# Shaping a nanobody against L-rhamnose mutarotase

The target was a bacterial L-rhamnose mutarotase, an enzyme that interconverts the alpha and beta forms of rhamnose. The site combined a hydrophobic patch between helices and strands with nearby loops bearing tryptophans and acidic residues.

Target sequence: MKRFGQVIKIKPEKLAYYRELHANPWKSVLDKIRECNIRNYSIFLLNDELLFAYFEYIGDNFEEDMQKMAADPETQRWWAETDPCQQPLELKEGEWWHTMEQIFYTK

Starting nanobody (VHH): QLQLVESGGGLVQAGGSLRLSCTASGSNYAMGWFRQGPGKEREFVAYIHNVSLRTYYADSVKGRFTISRDNAKNTLYLQMNSLKSEDTAVYYCAADLSPNFNDAYVWGKGTRVTVSS

A model of the two together, with the target as the first chain:
């Protein structure tokens, strides 16, 4: 199992739409996330400015699962709705969600 | 499985130009170019997001190289102008599979660029 903590900015004018998308997520997208061995996916909002995501990967072949996700037309449609709402921090070249270092864990 | 096929490499004199192409066999999230010169580590060259079309360039190529894509053809381009001998390398096309994972690329086989004096 691997744990991910990630951060990105939200565009202020898109926040209401972004909240609506995640209050009423598409079943097809949720099914694909589960199929690709992603669990406990949560998104948190700070100061109407930053989105923090947490999720776990429980699969055996990460590249294969990410290939399945990328190949899914409904996931691609979902990303086409969420990408315009977000703004990368630009801490690494080409990075969209920034993956943070885990510095503490307990069961 | 997503596959990436590069083309357009070759021999060119310093100051010249080349255009590299990379066609992807399926859906992905973002694409870019990396290069590996003789005896060197693979290094980032340029990157573009499929939806936002945001672009990023290594400092060593800014102003000389232009990355672009044709979404209808699922094809990535690198226009390389004002080529220098230090641009000699094997150029690799790379694809990202999701907005969450930018360091787990699918790689092409590469195309060789040689810049002579």

All structures and binding effects here came from computation rather than measurement. Numbering runs sequentially along each chain, not by an antibody scheme. Each round was built on, and compared with, the best design so far, called the template.

## CDR2 and the tip of CDR3

Round 1 changed the binder's valine 51, which rested against target Asp83, to alanine. In the template, this substitution seemed favorable to predicted binding, and it was kept. Ala51 lay against target Trp79 and Ala80, so the smaller side chain may have let the loop settle along that helix.

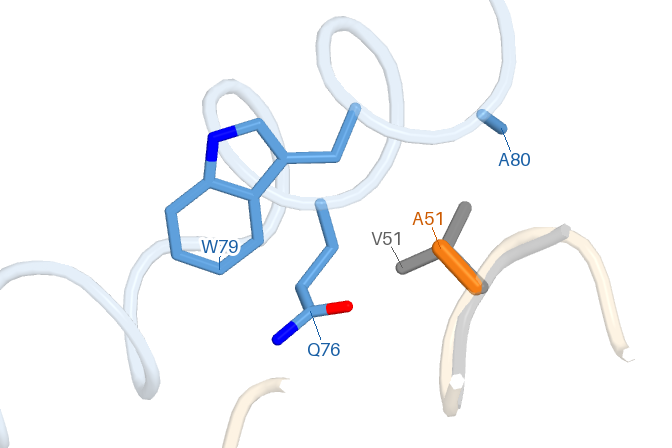
Valine 51 to alanine, with the old side chain (gray) overlaid on the new one (orange) beside target Gln76, Trp79 and Ala80 (blue). These views use one predicted model apiece and draw its polar contacts as dashes; the text follows the consensus of the predictions, so the two can differ.

Round 2 changed aspartate 96 to threonine, asparagine 100 to phenylalanine and phenylalanine 101 to serine. Asp96 had grazed target Gly94, Asn100 had hydrogen-bonded to target Gln6 and touched Phe55 and Trp97, and Phe101 had contacted target Phe4, Phe55, Phe62 and Met66. This binder was predicted to stick better and became the template.

Phe100 kept a backbone hydrogen bond to target Gln6 and reached Ile38, Tyr41, Phe55 and Met69, while Thr96 and Ser101 made little contact. Burying a ring among those largely nonpolar side chains was a plausible benefit, though no substitution was tested alone.

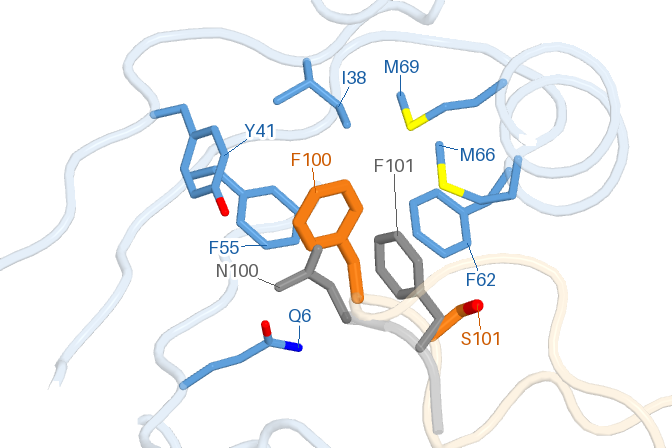
Asparagine 100 to phenylalanine and phenylalanine 101 to serine, with target Gln6, Ile38, Tyr41, Phe55, Phe62 and Met69.

Round 3 changed serine 52, which touched target Asp83 and Pro84, to alanine. Computed affinity fell, so serine stayed. Ala52 retained only the Pro84 contact, suggesting that the hydroxyl suited the neighboring carboxylate.

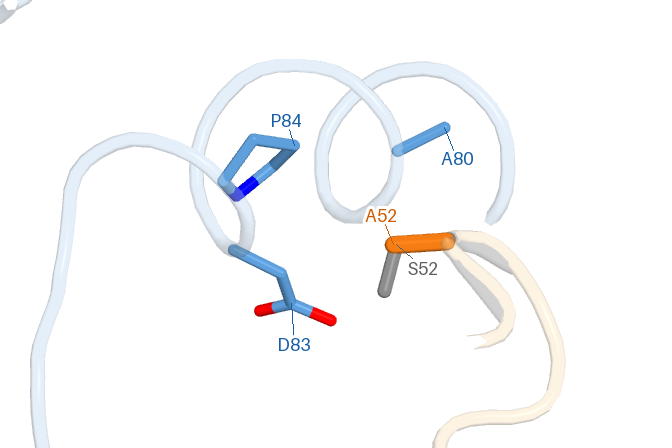
Serine 52 to alanine, beside target Ala80, Asp83 and Pro84.

## Around target Trp79 and Trp96

Round 4 changed histidine 49 to tryptophan, arginine 54 to glutamine and proline 99 to methionine. His49 had touched target Asp83 and Trp96, and Pro99 target Trp79. Arg54 had hydrogen-bonded to the target backbone at Asp83 and Gln86, lying against Trp96 and near the like-charged Lys11. The combination appeared unfavorable to modelled binding and was dropped.

Trp49 met target Glu95 and Trp96, Met99 met target Trp79 and Trp97, and Gln54 kept only target Trp96. Losing the arginine's hydrogen bonds may have contributed.

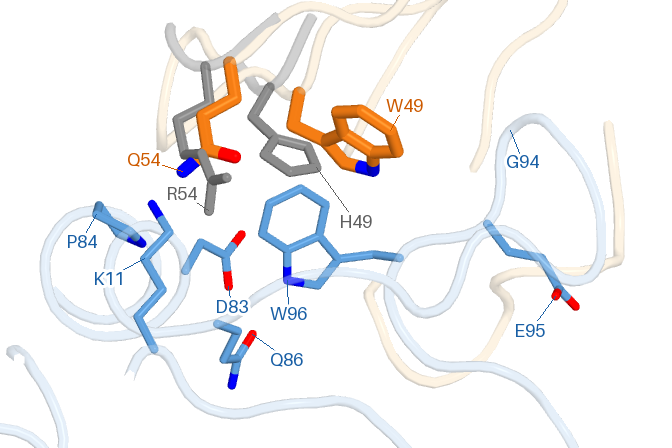
Arginine 54 to glutamine and histidine 49 to tryptophan, with target Lys11, Asp83, Gln86, Glu95 and Trp96.

Round 5 changed asparagine 28 to threonine and histidine 49 to methionine. Asn28 had bonded through its backbone to target Gln76, while His49 lay against target Asp83 and Trp96. This binder was expected to hold on better, and both substitutions were carried forward. Thr28 preserved the backbone bond, and Met49 touched target Trp96. Flexible methionine may have fitted the indole well, but its share was not isolated.

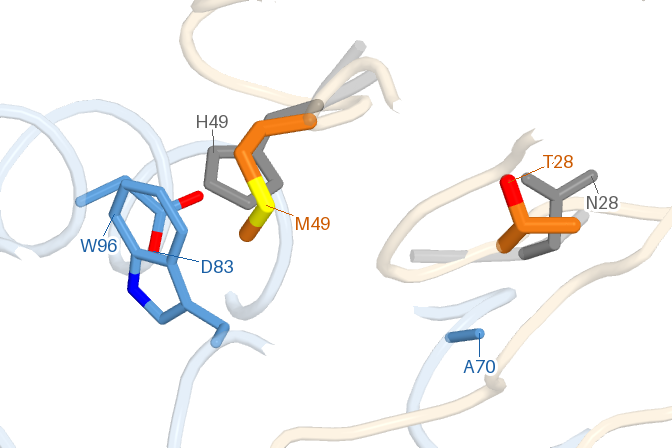
Histidine 49 to methionine and asparagine 28 to threonine, with target Ala70, Asp83 and Trp96.

Round 6 changed tyrosine 29 to histidine, serine 52 to alanine and asparagine 102 to proline. Tyr29 had contacted target Trp79 and Trp96, Ser52 had touched target Pro84, and Asn102 had hydrogen-bonded to the target backbone at Trp96 and Trp97. Predicted affinity fell sharply, and the template stood.

His29 kept both tryptophans and bonded to target Asp83, Ala52 stayed on target Pro84, and Pro102 traded the hydrogen bonds for contact with target Phe4 and Thr99. Ala52 had already hurt alone, but the contacts did not clearly explain so large a drop.

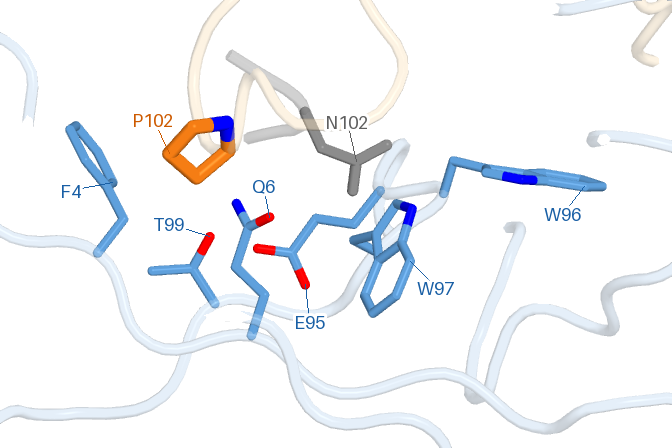
Asparagine 102 to proline, with target Phe4, Trp96, Trp97 and Thr99.

Round 7 changed methionine 49, which leaned on target Trp96, to isoleucine. This looked unfavorable to computed binding and was not kept. Ile49 touched target Asp83 and Trp96, but binder Asn50 lost its hydrogen bond to target Gln76. Branching close to the backbone may have nudged the loop.

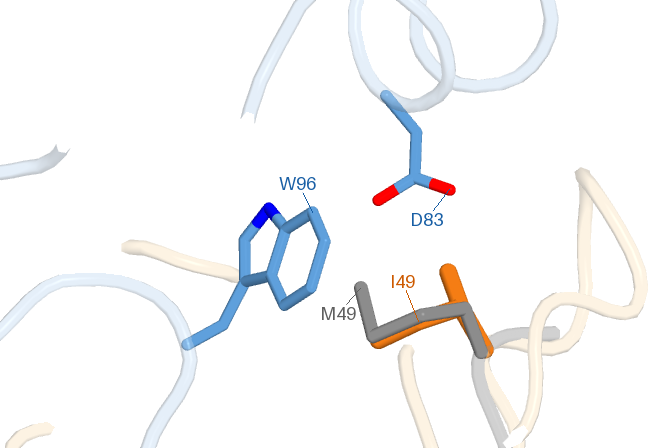
Methionine 49 to isoleucine, beside target Asp83 and Trp96.

Round 8 changed tyrosine 29 to methionine, serine 52 to histidine and serine 101 to methionine. On the target, the tyrosine had touched Trp79 and Trp96, and the serines Pro84 and Phe62 respectively. This binder was predicted to stick far worse and was discarded. Those contacts persisted, and His52 added target Ala80, but binder Phe44 and Tyr47 left target Gly94. Losing the ring at 29 or crowding position 52 could have been responsible.

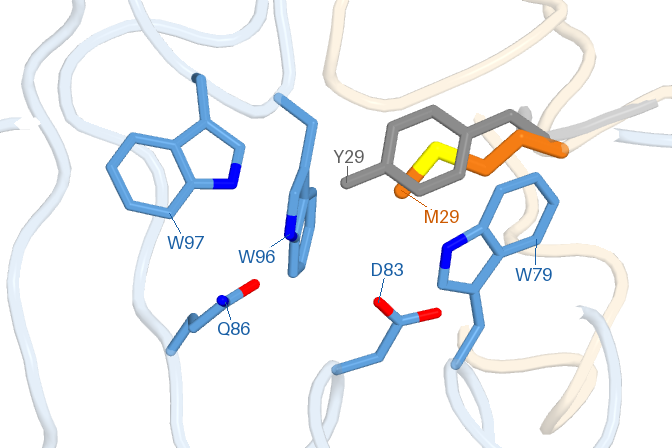
Tyrosine 29 to methionine, with target Trp79, Asp83 and Trp96.

## The far end of CDR3

Round 9 changed aspartate 103, which only brushed target Thr99, to glycine. Modelled affinity held about steady, and the template was retained. Gly103 was just as peripheral, suggesting that the side chain had contributed little.

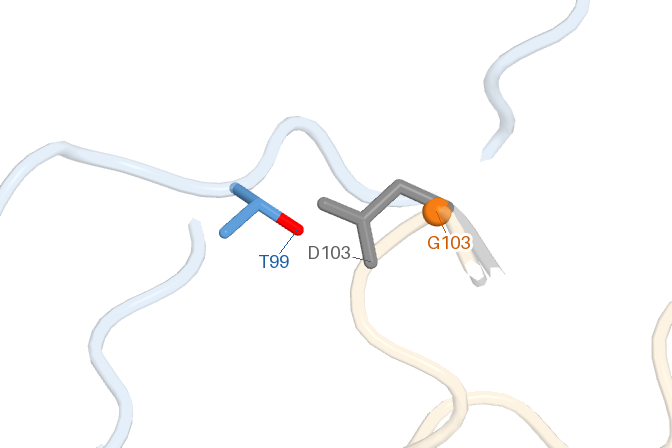
Aspartate 103 to glycine, near target Thr99.

Round 10 changed asparagine 102 to proline and tyrosine 105 to aspartate. Both had hydrogen-bonded to the target backbone, the asparagine at Trp96 and Trp97 and the tyrosine at Gly94. The pair seemed favorable to predicted binding and entered the template.

Pro102 sat against target Phe62 and Thr99, Asp105 skimmed target Phe62 and Glu63, and binder Phe34 gained target Glu93 and Gly94. Proline may have stiffened the loop usefully here. Given its presence in round 6, any benefit either depended on its partners or had been outweighed there.

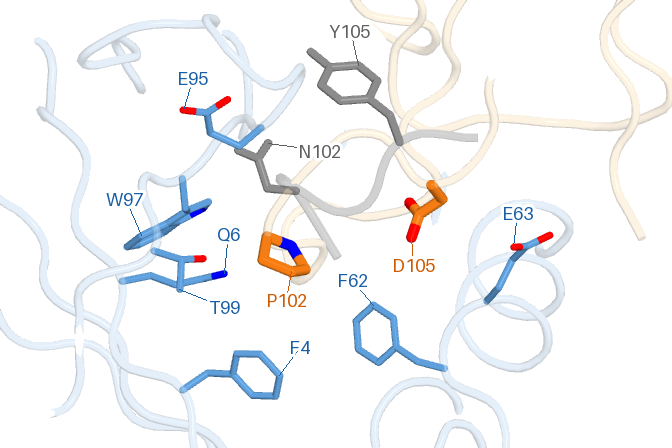
Asparagine 102 to proline and tyrosine 105 to aspartate, with target Phe62, Glu63, Trp97 and Thr99.

## The face around target Asp83

Round 11 changed arginine 54 to aspartate and alanine 104 to tyrosine. Arg54 had touched target Pro84 near Lys11, and Ala104 had shared a backbone hydrogen bond with target Glu93. This binder was expected to stick about as well as the template, which stayed. Asp54 hardly reached target Lys11 or Trp96, and Tyr104 bonded to the backbone of target Gly94. Relief of charge repulsion may have been offset by lost packing.

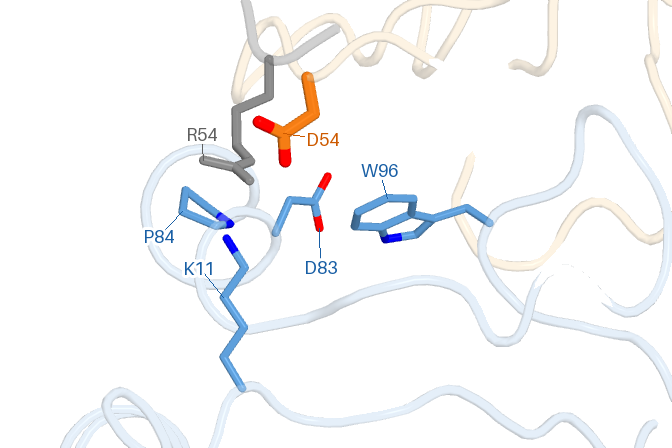
Arginine 54 to aspartate, with target Lys11, Pro84 and Trp96.

Round 12 changed tyrosine 29 to histidine and methionine 49 to lysine. Tyr29 had lain against target Trp79 and Trp96, hydrogen-bonding to the latter, and Met49 against target Asp83 and Trp96. Computed affinity was essentially unchanged, and neither was adopted.

His29 kept both tryptophans without the hydrogen bond, while Lys49 added a salt bridge to target Asp83. Gains and losses may have cancelled, or both substitutions were simply tolerated.

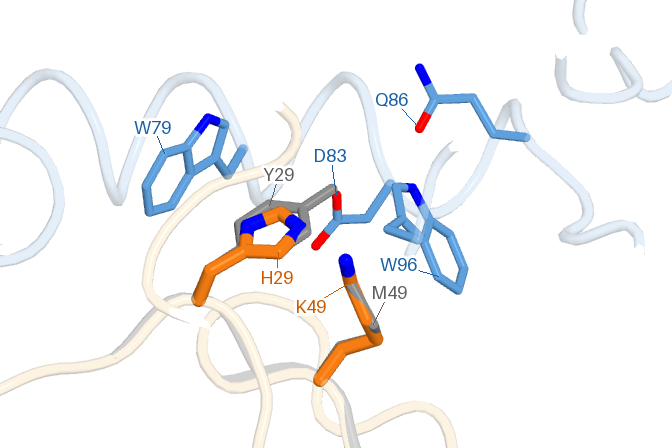
Tyrosine 29 to histidine and methionine 49 to lysine, with target Trp79, Asp83 and Trp96.

Round 13 changed tyrosine 29, still against target Trp79 and Trp96, to isoleucine. This appeared strongly unfavorable to modelled binding and was rejected. Ile29 touched only Trp79, and binder Thr28 lost its backbone bond to target Gln76. A short, branched side chain probably could not span the tryptophans as a flat ring did.

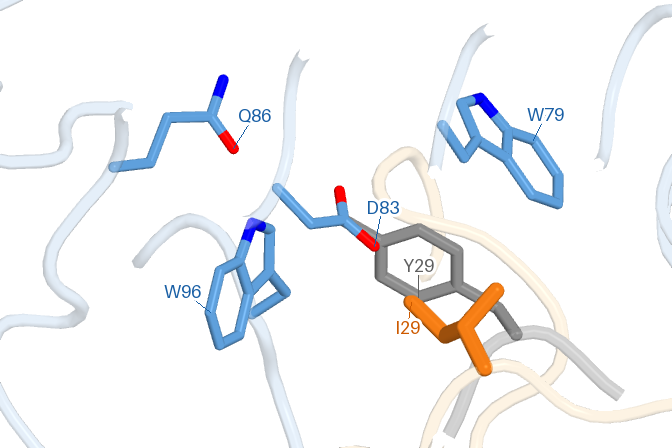
Tyrosine 29 to isoleucine, with target Trp79, Asp83 and Trp96.

## Target Pro84 and the Glu93 loop

Round 14 changed serine 52 to alanine and alanine 104 to valine. Ser52 had hydrogen-bonded to target Asp83 and touched Pro84, while Ala104 paired with the backbone of target Glu93. This binder was predicted to stick worse and was set aside. Val104 preserved the backbone bond, but Ala52 lost the Asp83 bond and scarcely reached Pro84. As in round 3, the missing hydroxyl was a likely cause.

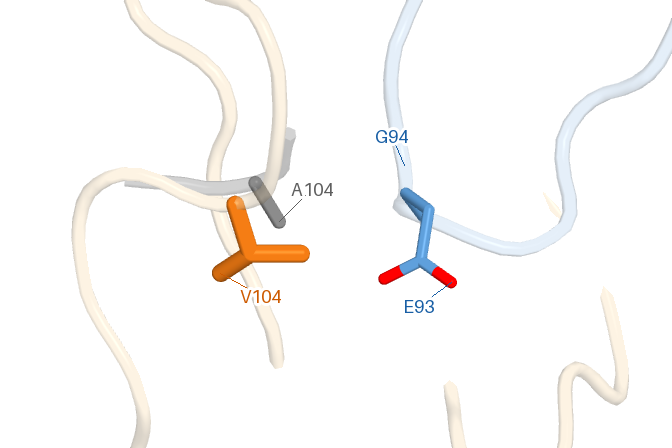
Alanine 104 to valine, beside target Glu93 and Gly94.

Round 15 changed tyrosine 47 to leucine and alanine 104 to tyrosine. Tyr47 had contacted target Leu91, Gly94 and Trp96, bonding to the Gly94 backbone, and Ala104 had bonded to target Glu93. Predicted affinity held roughly level, so the template remained. Leu47 kept contact with target Gly94 and Trp96, while Tyr104 supplied its own hydrogen bond to Gly94, perhaps compensating.

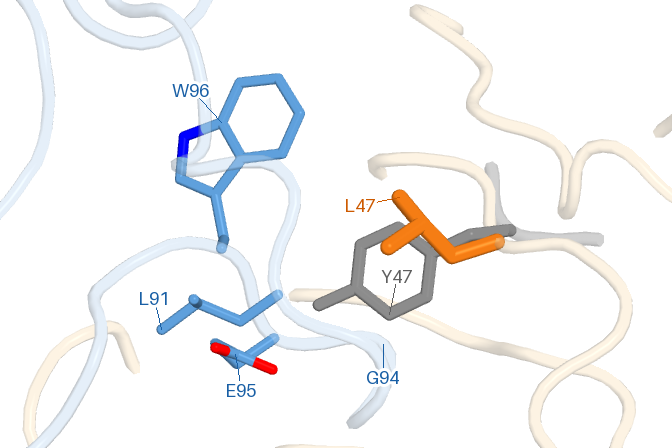
Tyrosine 47 to leucine, with target Leu91, Gly94 and Trp96.

Round 16 changed serine 52 to lysine, alanine 104 to histidine and valine 106 to lysine. Ser52 had bonded to target Asp83 and Ala104 to target Glu93, while Val106 grazed target Glu63. The set seemed unfavorable to computed binding and was left out.

Lys52 touched only target Pro84, His104 bonded to the backbone of target Gly94, and Lys106 formed a salt bridge with target Glu63. That new charge pair apparently could not repay the losses, which included the serine's hydrogen bond.

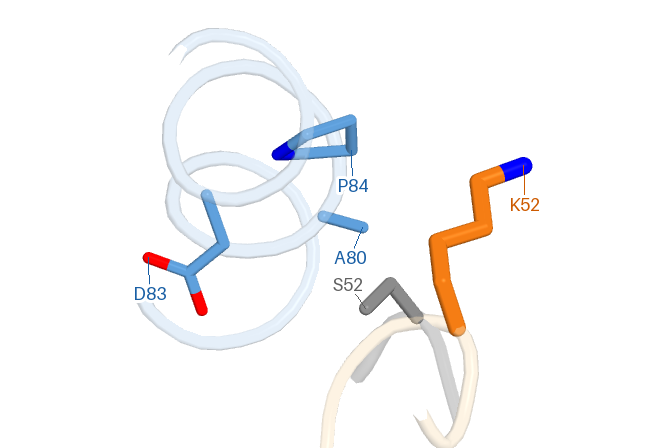
Serine 52 to lysine, beside target Ala80, Asp83 and Pro84.

## The whole interface

The best design was the template from round 10, predicted to bind far better than the start. It carried Thr28, Met49, Ala51, Thr96, Phe100, Ser101, Pro102 and Asp105.

Final sequence: QLQLVESGGGLVQAGGSLRLSCTASGSTYAMGWFRQGPGKEREFVAYIMNASLRTYYADSVKGRFTISRDNAKNTLYLQMNSLKSEDTAVYYCAATLSPFSPDADVWGKGTRVTVSS

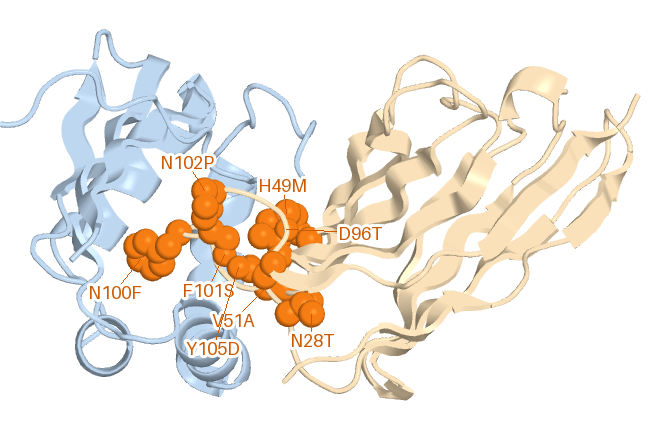
The final complex, with the target pale blue, the binder pale orange and side chains that differ from the start as orange spheres.

Against this target, the predictions favored an aromatic ring at binder position 29, spanning target Trp79 and Trp96. They also favored designs with Phe100 in the hydrophobic patch around target Ile38, Tyr41, Phe55 and Met69, and with Pro102 against target Phe62, although both arrived alongside other substitutions. In and beside CDR2, they preferred a flexible, unbranched side chain at 49, a small alanine at 51, and serine at 52 next to target Asp83.

The clearest things to avoid were isoleucine at binder positions 29 or 49 and alanine at 52, and every design that replaced Ser52 fared worse. Binder positions 47, 54, 103 and 104 tolerated some change without benefit, and designs that added salt bridges to target Asp83 or Glu63 brought no predicted gain.